The binder covers an exposed strand and its neighbouring loops on TsaE, a tRNA threonylcarbamoyladenosine biosynthesis protein from Enterococcaceae. All structures and outcomes here are computed, and none has been confirmed by experiment.

Target sequence: MIQINGLQEMEQLGMLLGQTAQGGNVLILSGDLGAGKTTLSKSIAKGLGIQQMIKSPTYTLIREYDEGRLPFYHMDVYRIDGDVEGMGLEEYFEGDGLCVVEWGELLTELPEDYLHLTIHKVADEEDKREMAFKAHGKLATDWLAKVKAVGKFHE

Starting minibinder, 64 residues: MILFINGATVFLRVERRGGRTFIRAKLIYRGRTLVMLFLADDDIERSVRRVIEEQREILEEEAQ

Predicted starting complex, target first:
Amino acid sequence: MIQINGLQEMEQLGMLLGQTAQGGNVLILSGDLGAGKTTLSKSIAKGLGIQQMIKSPTYTLIREYDEGRLPFYHMDVYRIDGDVEGMGLEEYFEGDGLCVVEWGELLTELPEDYLHLTIHKVADEEDKREMAFKAHGKLATDWLAKVKAVGKFHE
Amino acid sequence: MILFINGATVFLRVERRGGRTFIRAKLIYRGRTLVMLFLADDDIERSVRRVIEEQREILEEEAQ
């Protein structure tokens, strides 16, 4: 578990995730409303070299960006309660880009290889977060190892 | 399918799954190309126009 103190450290983690990601990586983001999932997603995009994420309209499930180092697919599955059968999401997960899935723990079918990040708020410490990582598969394990090797975060 | 909405060109594919309607849209507007998947309701045309117009307004605001 990695400790995050404040917005700057959240952004540093996101930048690092984006800078170390490789094609085929999938990040499943969990955390309560207001935990920082979207803030982290924006920082991941910046780490890929995407200058800014353009605000999405209401009801958007997936936004695609192709201006950075990798194709980037930002997903939010809350409105469909993770029910993605038949939507063709496996084409994104199995492709050459990075997928970031907010509320991804809701998915009825998870990809075989993914990094799960849970953002925990810390009681009475509004600026603090605890980040729990769990890697599933080789790509996710390699990704997490790179993040830990490069990052200067305290566990 | 191709639509023209207030200067935007929109290429669409409609998918119906499990009682829900999903739209994959490629929006071209003022030199920008955006690709998105969104949920639509029973009135598909109104849903598409609403989502695309909201995106167009966001792009106009960011150009300020």
């Amino acid at each position: 578990m990695i400790q995050i103190n404040g917005l700057q450290e959240m952004e540093q983690l996101g930048m690092l995730l984006g800078q170390t990601a490789q094609g085929g990586n999938v990040l499943i983001l969990s955390g309560d409303l207001g935990a920082g999932k979207t803030t982290l997603s924006k920082s991941i995009a910046k780490g890929l070299g995407i200058q800014q994420m353009i605000k999405s309209p209401t009801y958007t499930l997936i936004r695609e960006y192709d201006e950075g180092r990798l194709p980037f697919y930002h997903m939010d599955v809350y409105r469909i309660d993770g029910d993605v059968e038949g939507m063709g999401l496996e084409e994104y997960f199995e492709g050459d880009g990075l997928c970031v899935v907010e509320w991804g723990e809701l998915l009825t079918e998870l990809p075989e290889d993914y990094l799960h990040l849970t953002i925990h708020k810390v009681a009475d410490e509004e600026d603090k977060r605890e980040m729990a990582f769990k890697a599933h598969g080789k790509l996710a394990t390699d990704w997490l190892a790179k993040v830990k090797a490069v990052g200067k975060f305290h566990e | 399918m191709i639509l023209f909405i207030n200067g935007a060109t929109v290429f669409l594919r409609v998918e119906r799954r499990g009682g829900r309607t999903f739209i994959r849209a490629k929006l071209i507007y003022r030199g920008r190309t955006l690709v998105m998947l969104f949920l639509a309701d029973d009135d598909i045309e109104r849903s598409v126009r609403r989502v695309i117009e909201e995106q167009r307004e966001i792009l106009e605001e960011e150009a300020q």

The binder's fourth strand pairs with the target's backbone between Y59 and E64. Its helix lies against the loop around target P57, while its second and third strands reach target G86 and M87. Each variant is compared with its parent, the best design so far. Residues belong to the binder unless marked as the target's.

Would E15K be a step backward for this binder?

Prediction: No, a large step forward. On the second strand, E15 has no stable partner, whereas lysine forms a salt bridge with target E91. Reversing the charge probably turns repulsion into attraction. This variant becomes the parent.

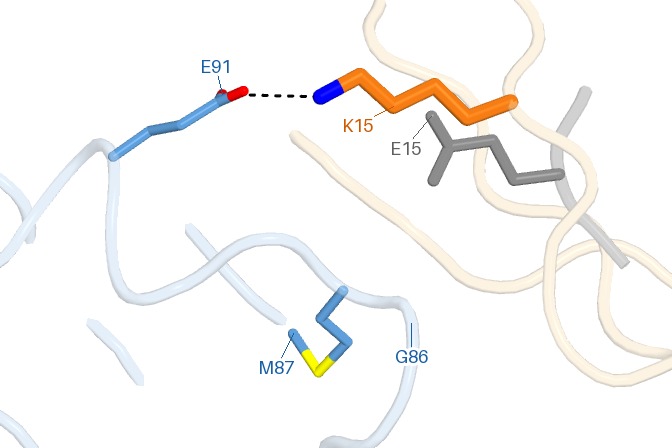
E15K, with the old side chain in gray, the new one in orange and target G86, M87 and E91 in blue. Each close-up shows one of several predicted models, with close polar atoms joined by dashes; some don't hold up in repeat predictions, and the text doesn't count them.

In the computational model, do V35K, M36F and V51A together tighten or loosen the complex?

Prediction: They loosen it. On the fourth strand, K35 keeps valine's contacts with target E64, while residue 36 moves from target P57 to T60. In the helix, A51 leaves target P57 and only grazes Y59. No single mutation can be blamed from this variant.

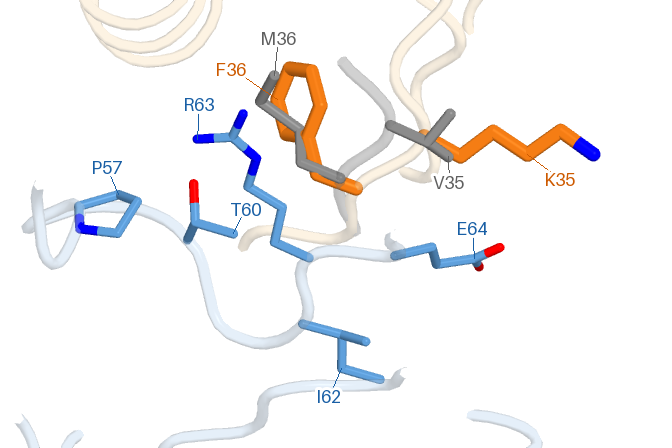
V35K and M36F with target P57, T60, I62, R63 and E64.

Is binding gained or reduced with M36F alone?

Prediction: Reduced. Methionine rests against target P57, but the ring settles on target T60 and R63. V51 and Q55 also lose contacts with the target's P57 loop, suggesting that the rigid ring disturbs the helix in this parent.

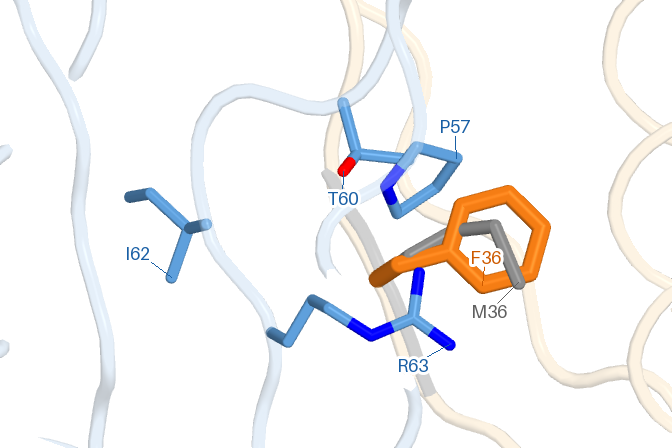
M36F with target P57, T60, I62 and R63.

How should the V35K variant rank against the parent in binding?

Prediction: Far below it. Both side chains touch target E64, and the backbone pairing survives, but packing on target I54 and P57 disappears elsewhere. Valine's branched shape favors strands and may hold this edge in place better than lysine does.

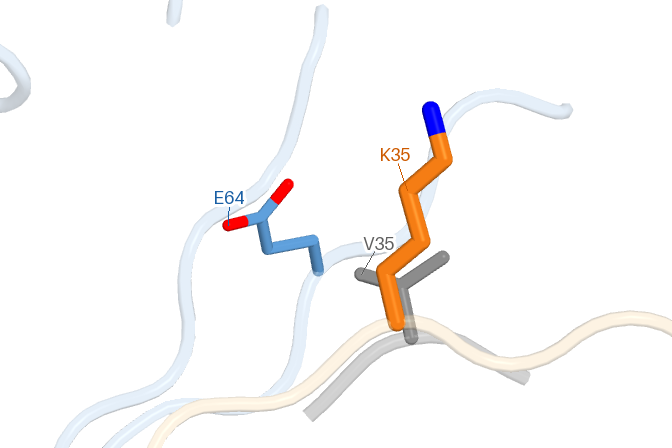
V35K with target E64.

Is the Q55N variant worse at binding than the parent?

Prediction: Yes, much worse. From the helix, glutamine lies against target P57 and hydrogen-bonds to target R63 and the K55 backbone. Asparagine keeps only the bond to target R63, probably because it is one carbon shorter.

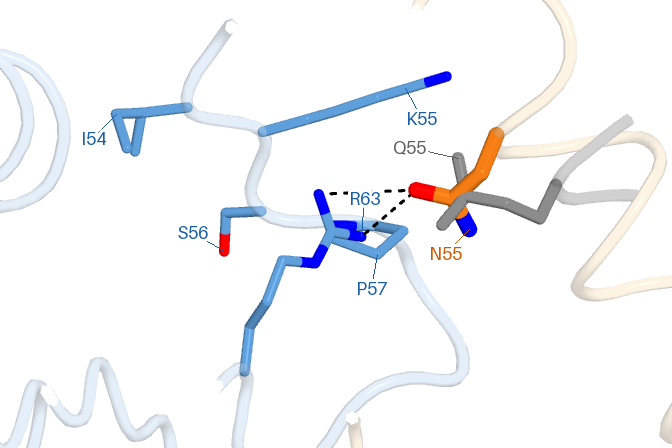
Q55N with target K55, P57 and R63.

Would F38V, V51H and L59V together be a step backward?

Prediction: Yes, binding worsens sharply. In the parent, F38 skims the target's Y59 to L61 stretch, while helix residues V51 and L59 touch target P57 and I54. The variant cannot be placed reliably on the target, so its contacts offer no explanation.

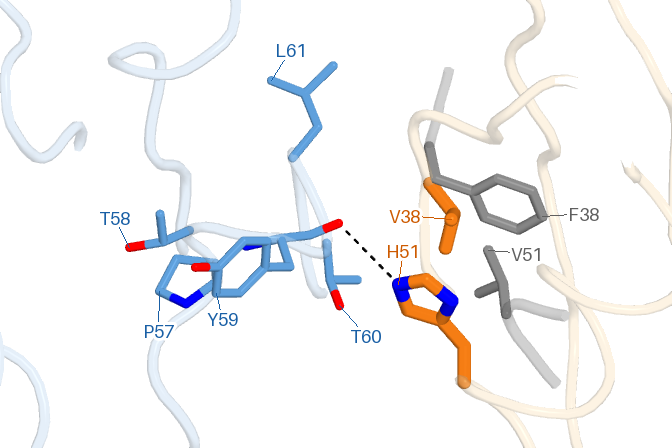
V51H and F38V with target P57 through L61.

Do T33E, L34A and M36F tighten or loosen the modelled complex?

Prediction: They tighten it. Fourth-strand residues 34 and 36 leave target I54 and P57 to gather on target R63, which the previously unengaged residue 33 now brushes. E54 gains hydrogen bonds to the backbone of target Y59 and T60. Since M36F alone is harmful, the smaller A34 may be making room for the ring. All three mutations carry forward into the new parent.

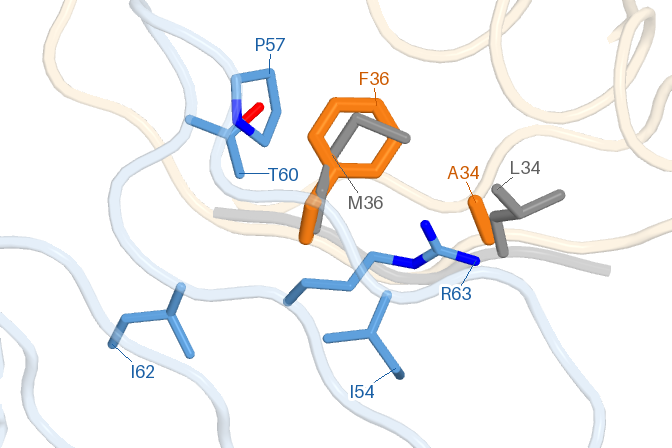
M36F and L34A with target I54, P57, T60 and R63.

Is binding gained or reduced with F22Y, E33H and E54W?

Prediction: Greatly reduced. On the third strand, residue 22 trades target G86 for L61, and on the fourth, H33 bonds to target Q52 and D66. W54 still touches target Y59 but loses glutamate's hydrogen bonds to that loop, a plausible cause that this variant does not isolate.

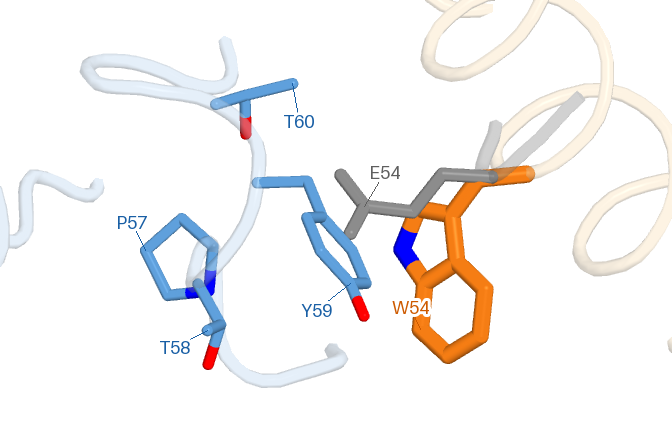
E54W with target P57, T58, Y59 and T60.

Where does a variant with R17N, F38V and R50M rank against the parent?

Prediction: Far below it. Residue 17 still meets target G86, helix residue 50 still lies on target Y59, and residue 38 remains marginal. These similar contacts do not explain the loss.

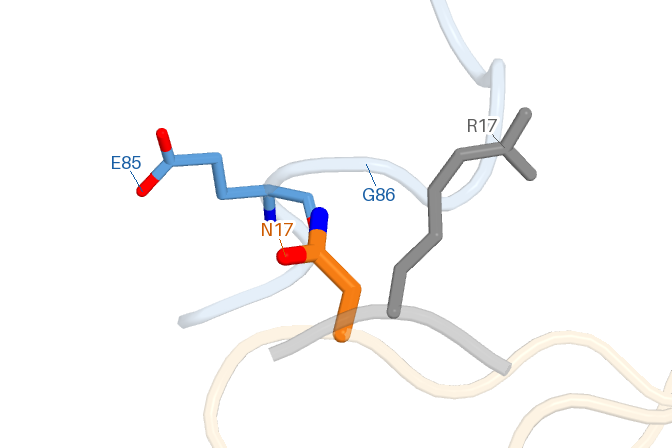
R17N with target E85 and G86.

Is the E33P variant worse at binding than the parent?

Prediction: No, it is about equivalent. Glutamate only brushes target Q52 and R63, while proline's backbone bonds to target Q52. A34 loses its contact with target R63. The glutamate seems dispensable, but the parent is kept.

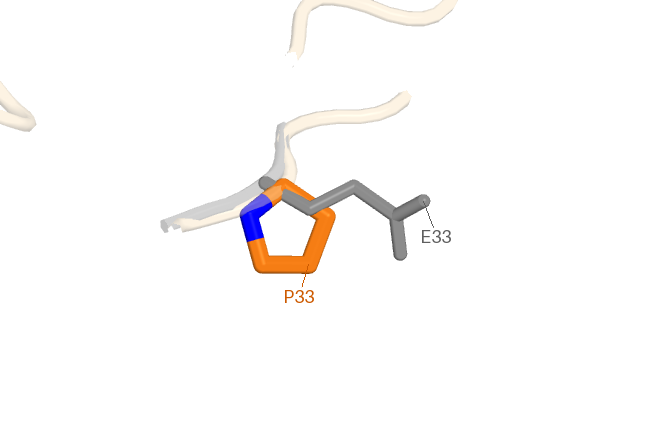
E33P, with no target residue near enough to draw.

Would R20K, L37Q and E54W set this binder back?

Prediction: Yes, by a wide margin. On the third strand, K20 keeps arginine's salt bridge to target D83 but releases E85. Q37 preserves the strand pairing, exchanging packing on target L61 for contacts with target M87 and Y92. W54 again lacks the loop hydrogen bonds, though any of the three could contribute.

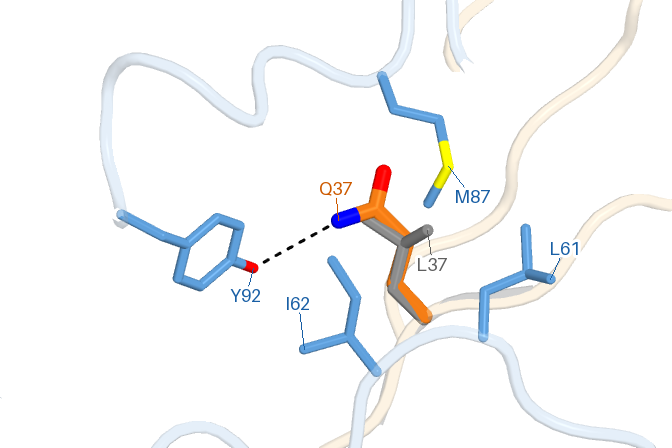
L37Q with target L61, I62, M87 and Y92.

In the model, do A34Y, R50I and Q55E tighten or loosen the complex?

Prediction: They loosen it greatly. Residue 34 shifts from target R63 to Q52, residue 50 stays on target Y59, and E55 turns a hydrogen bond with target R63 into a salt bridge. Meanwhile E54 loses its bonds to target T60, which may outweigh the new charge pair.

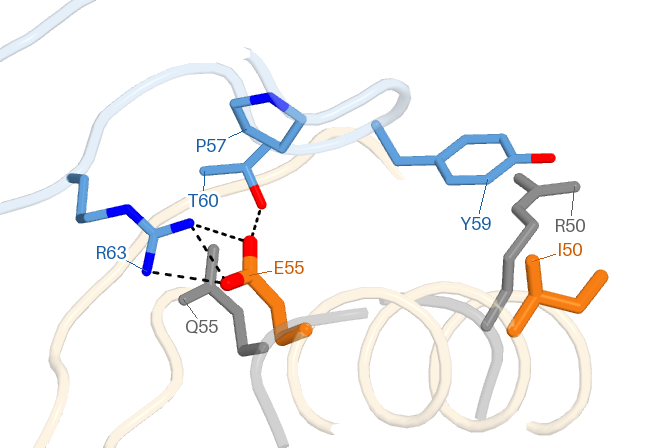
Q55E and R50I with target P57, Y59, T60 and R63.

Is binding gained or reduced with F22Y, E54K and E61D?

Prediction: Sharply reduced. Y22 again swaps target G86 for L61. K54 retains only packing on target P57, and the shorter D61 loses the helix's contact with target M53 and salt bridge to target K55. The damage may be shared.

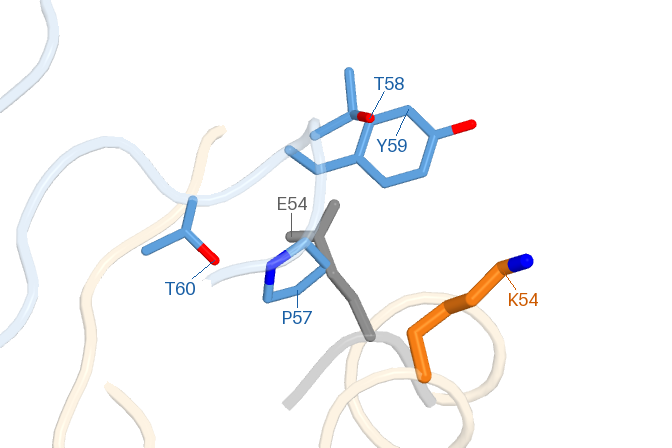
E54K with target P57, T58, Y59 and T60.

How should the L39V variant rank against the parent?

Prediction: About level with it. On the fourth strand, leucine grazes target L61, R79 and I80, whereas valine rests on target M87. R50 also comes near the like-charged target R79, perhaps offsetting any gain. The parent keeps L39.

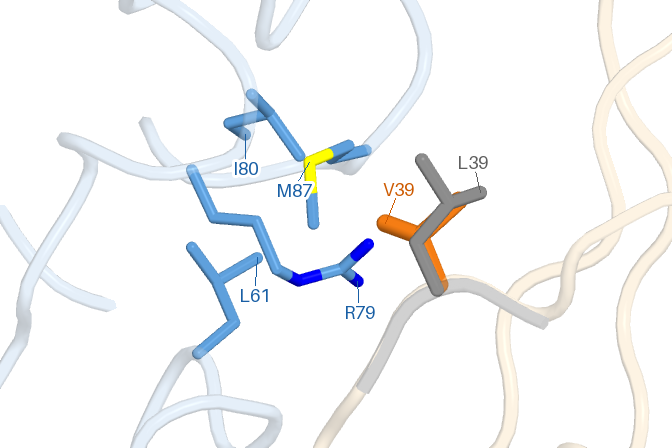
L39V with target L61, R79, I80 and M87.

Does the A34L variant bind worse than the parent?

Prediction: Yes, far worse. Leucine touches target R63 as alanine does, but E54 and Q55 lose their hydrogen bonds to target T60. This reversal isolates the value of alanine in this parent: beside F36, a small residue probably lets the helix seat properly.

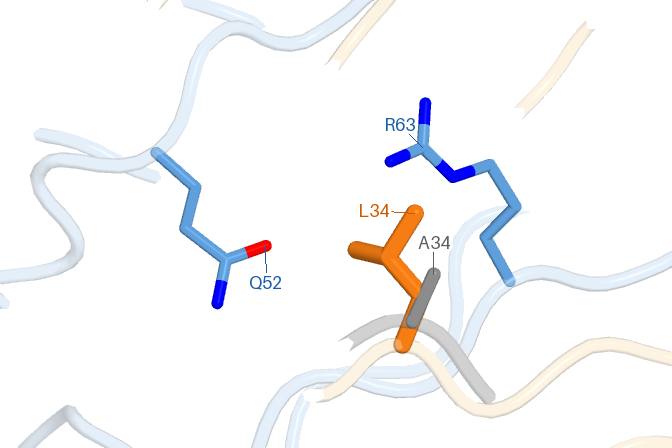
A34L with target Q52 and R63.

Would E54Y be a step backward?

Prediction: Yes, a large one. Tyrosine lies against target Y59 and bonds to the backbone of target S56, but gives up glutamate's hydrogen bonds to target T58, Y59 and T60. A carboxylate can accept several bonds from a loop at once, which likely explains why a ring substitutes poorly.

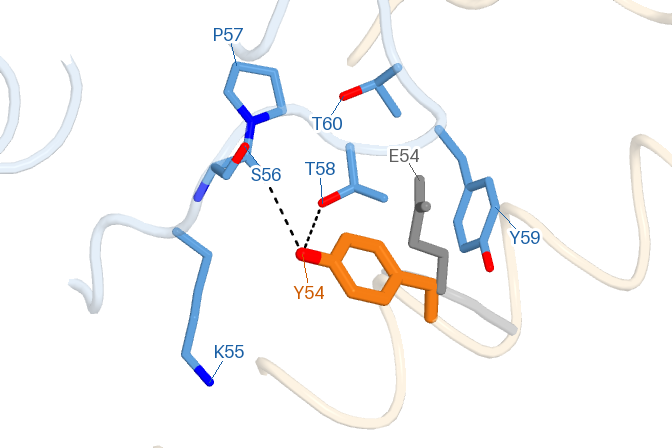
E54Y with target K55 through T60.

Does Q55Y tighten or loosen the computed complex?

Prediction: It loosens it. Hydrogen bonds to target T60 and R63 give way to packing on target P57 and R63, and neighbouring E54 loses part of its hold on the loop backbone. Added bulk apparently cannot replace glutamine's polar contacts.

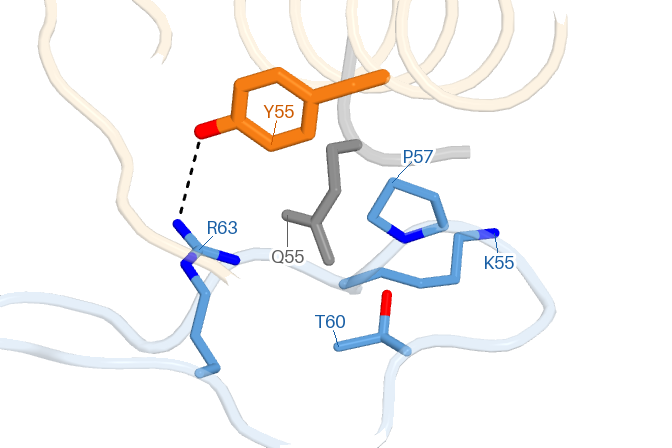
Q55Y with target K55, P57, T60 and R63.

Is binding gained or reduced with V35P?

Prediction: Greatly reduced. The modelled backbone bond and packing with target E64 persist, so the contacts do not account for this. Proline generally fits strands poorly and may strain this one.

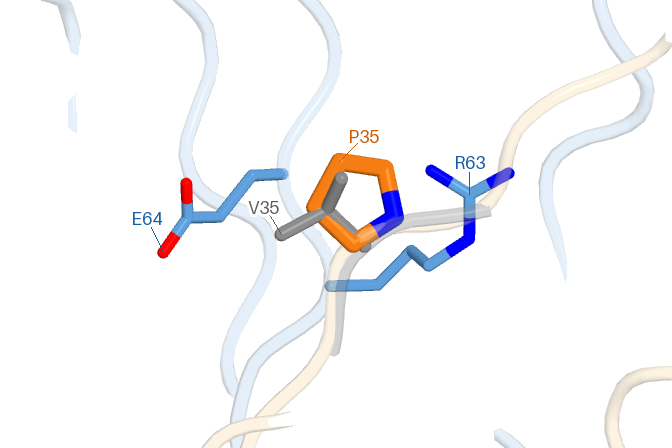
V35P with target R63 and E64.

Where does a variant with F22M, R24K and F38Q rank against the parent?

Prediction: Far below it. M22 keeps target M87 but loses the ring's contact with target G86. On the same strand, K24 preserves the salt bridge to target E64, while residue 38 stays peripheral. Losing the flat ring may matter, but its effect is not separated from the others.

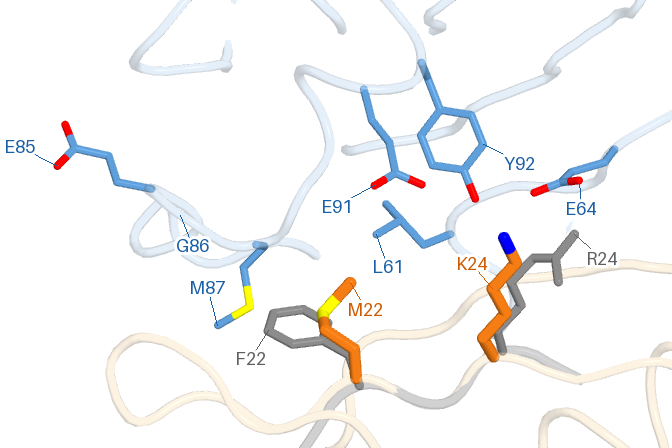
F22M and R24K with target E64, G86 and M87.

The best design overall carries E15K, T33E, L34A and M36F, and is predicted to bind far better than the start.

Final sequence: MILFINGATVFLRVKRRGGRTFIRAKLIYRGREAVFLFLADDDIERSVRRVIEEQREILEEEAQ

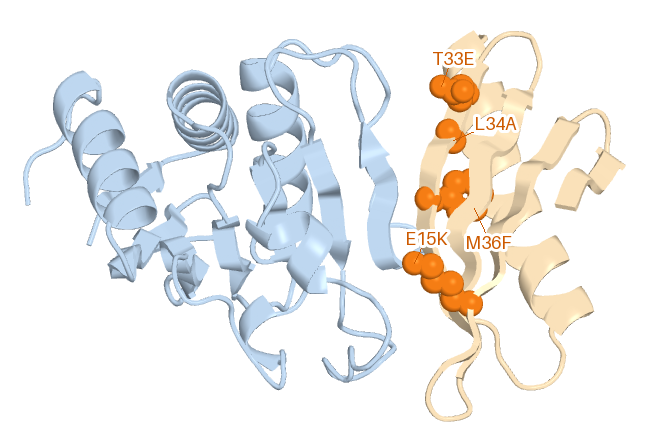
The final complex, with the target in pale blue, the binder in pale orange and side chains that differ from the start as orange spheres.

The predictions favor a binder that pairs its strand with target L61, I62 and E64 through V35 and L37, and grips the adjacent loop with polar helix residues. Glutamate suits position 54, bonding to target T58 through T60, and glutamine suits 55, reaching target T60 and R63. Lysine is favored at 15, near target E91, and phenylalanine at 36 appears useful only beside a small residue such as A34. F22 on target G86 and M87, and salt bridges from R20, R24 and E61 to target D83, E64 and K55, round out the interface, though none is tested alone.

Positions 33 and 39 tolerate the single mutations tried. The predictions argue against lysine or proline at 35, a bulky residue at 34 beside F36, an aromatic ring at 54, and a shorter or aromatic side chain at 55.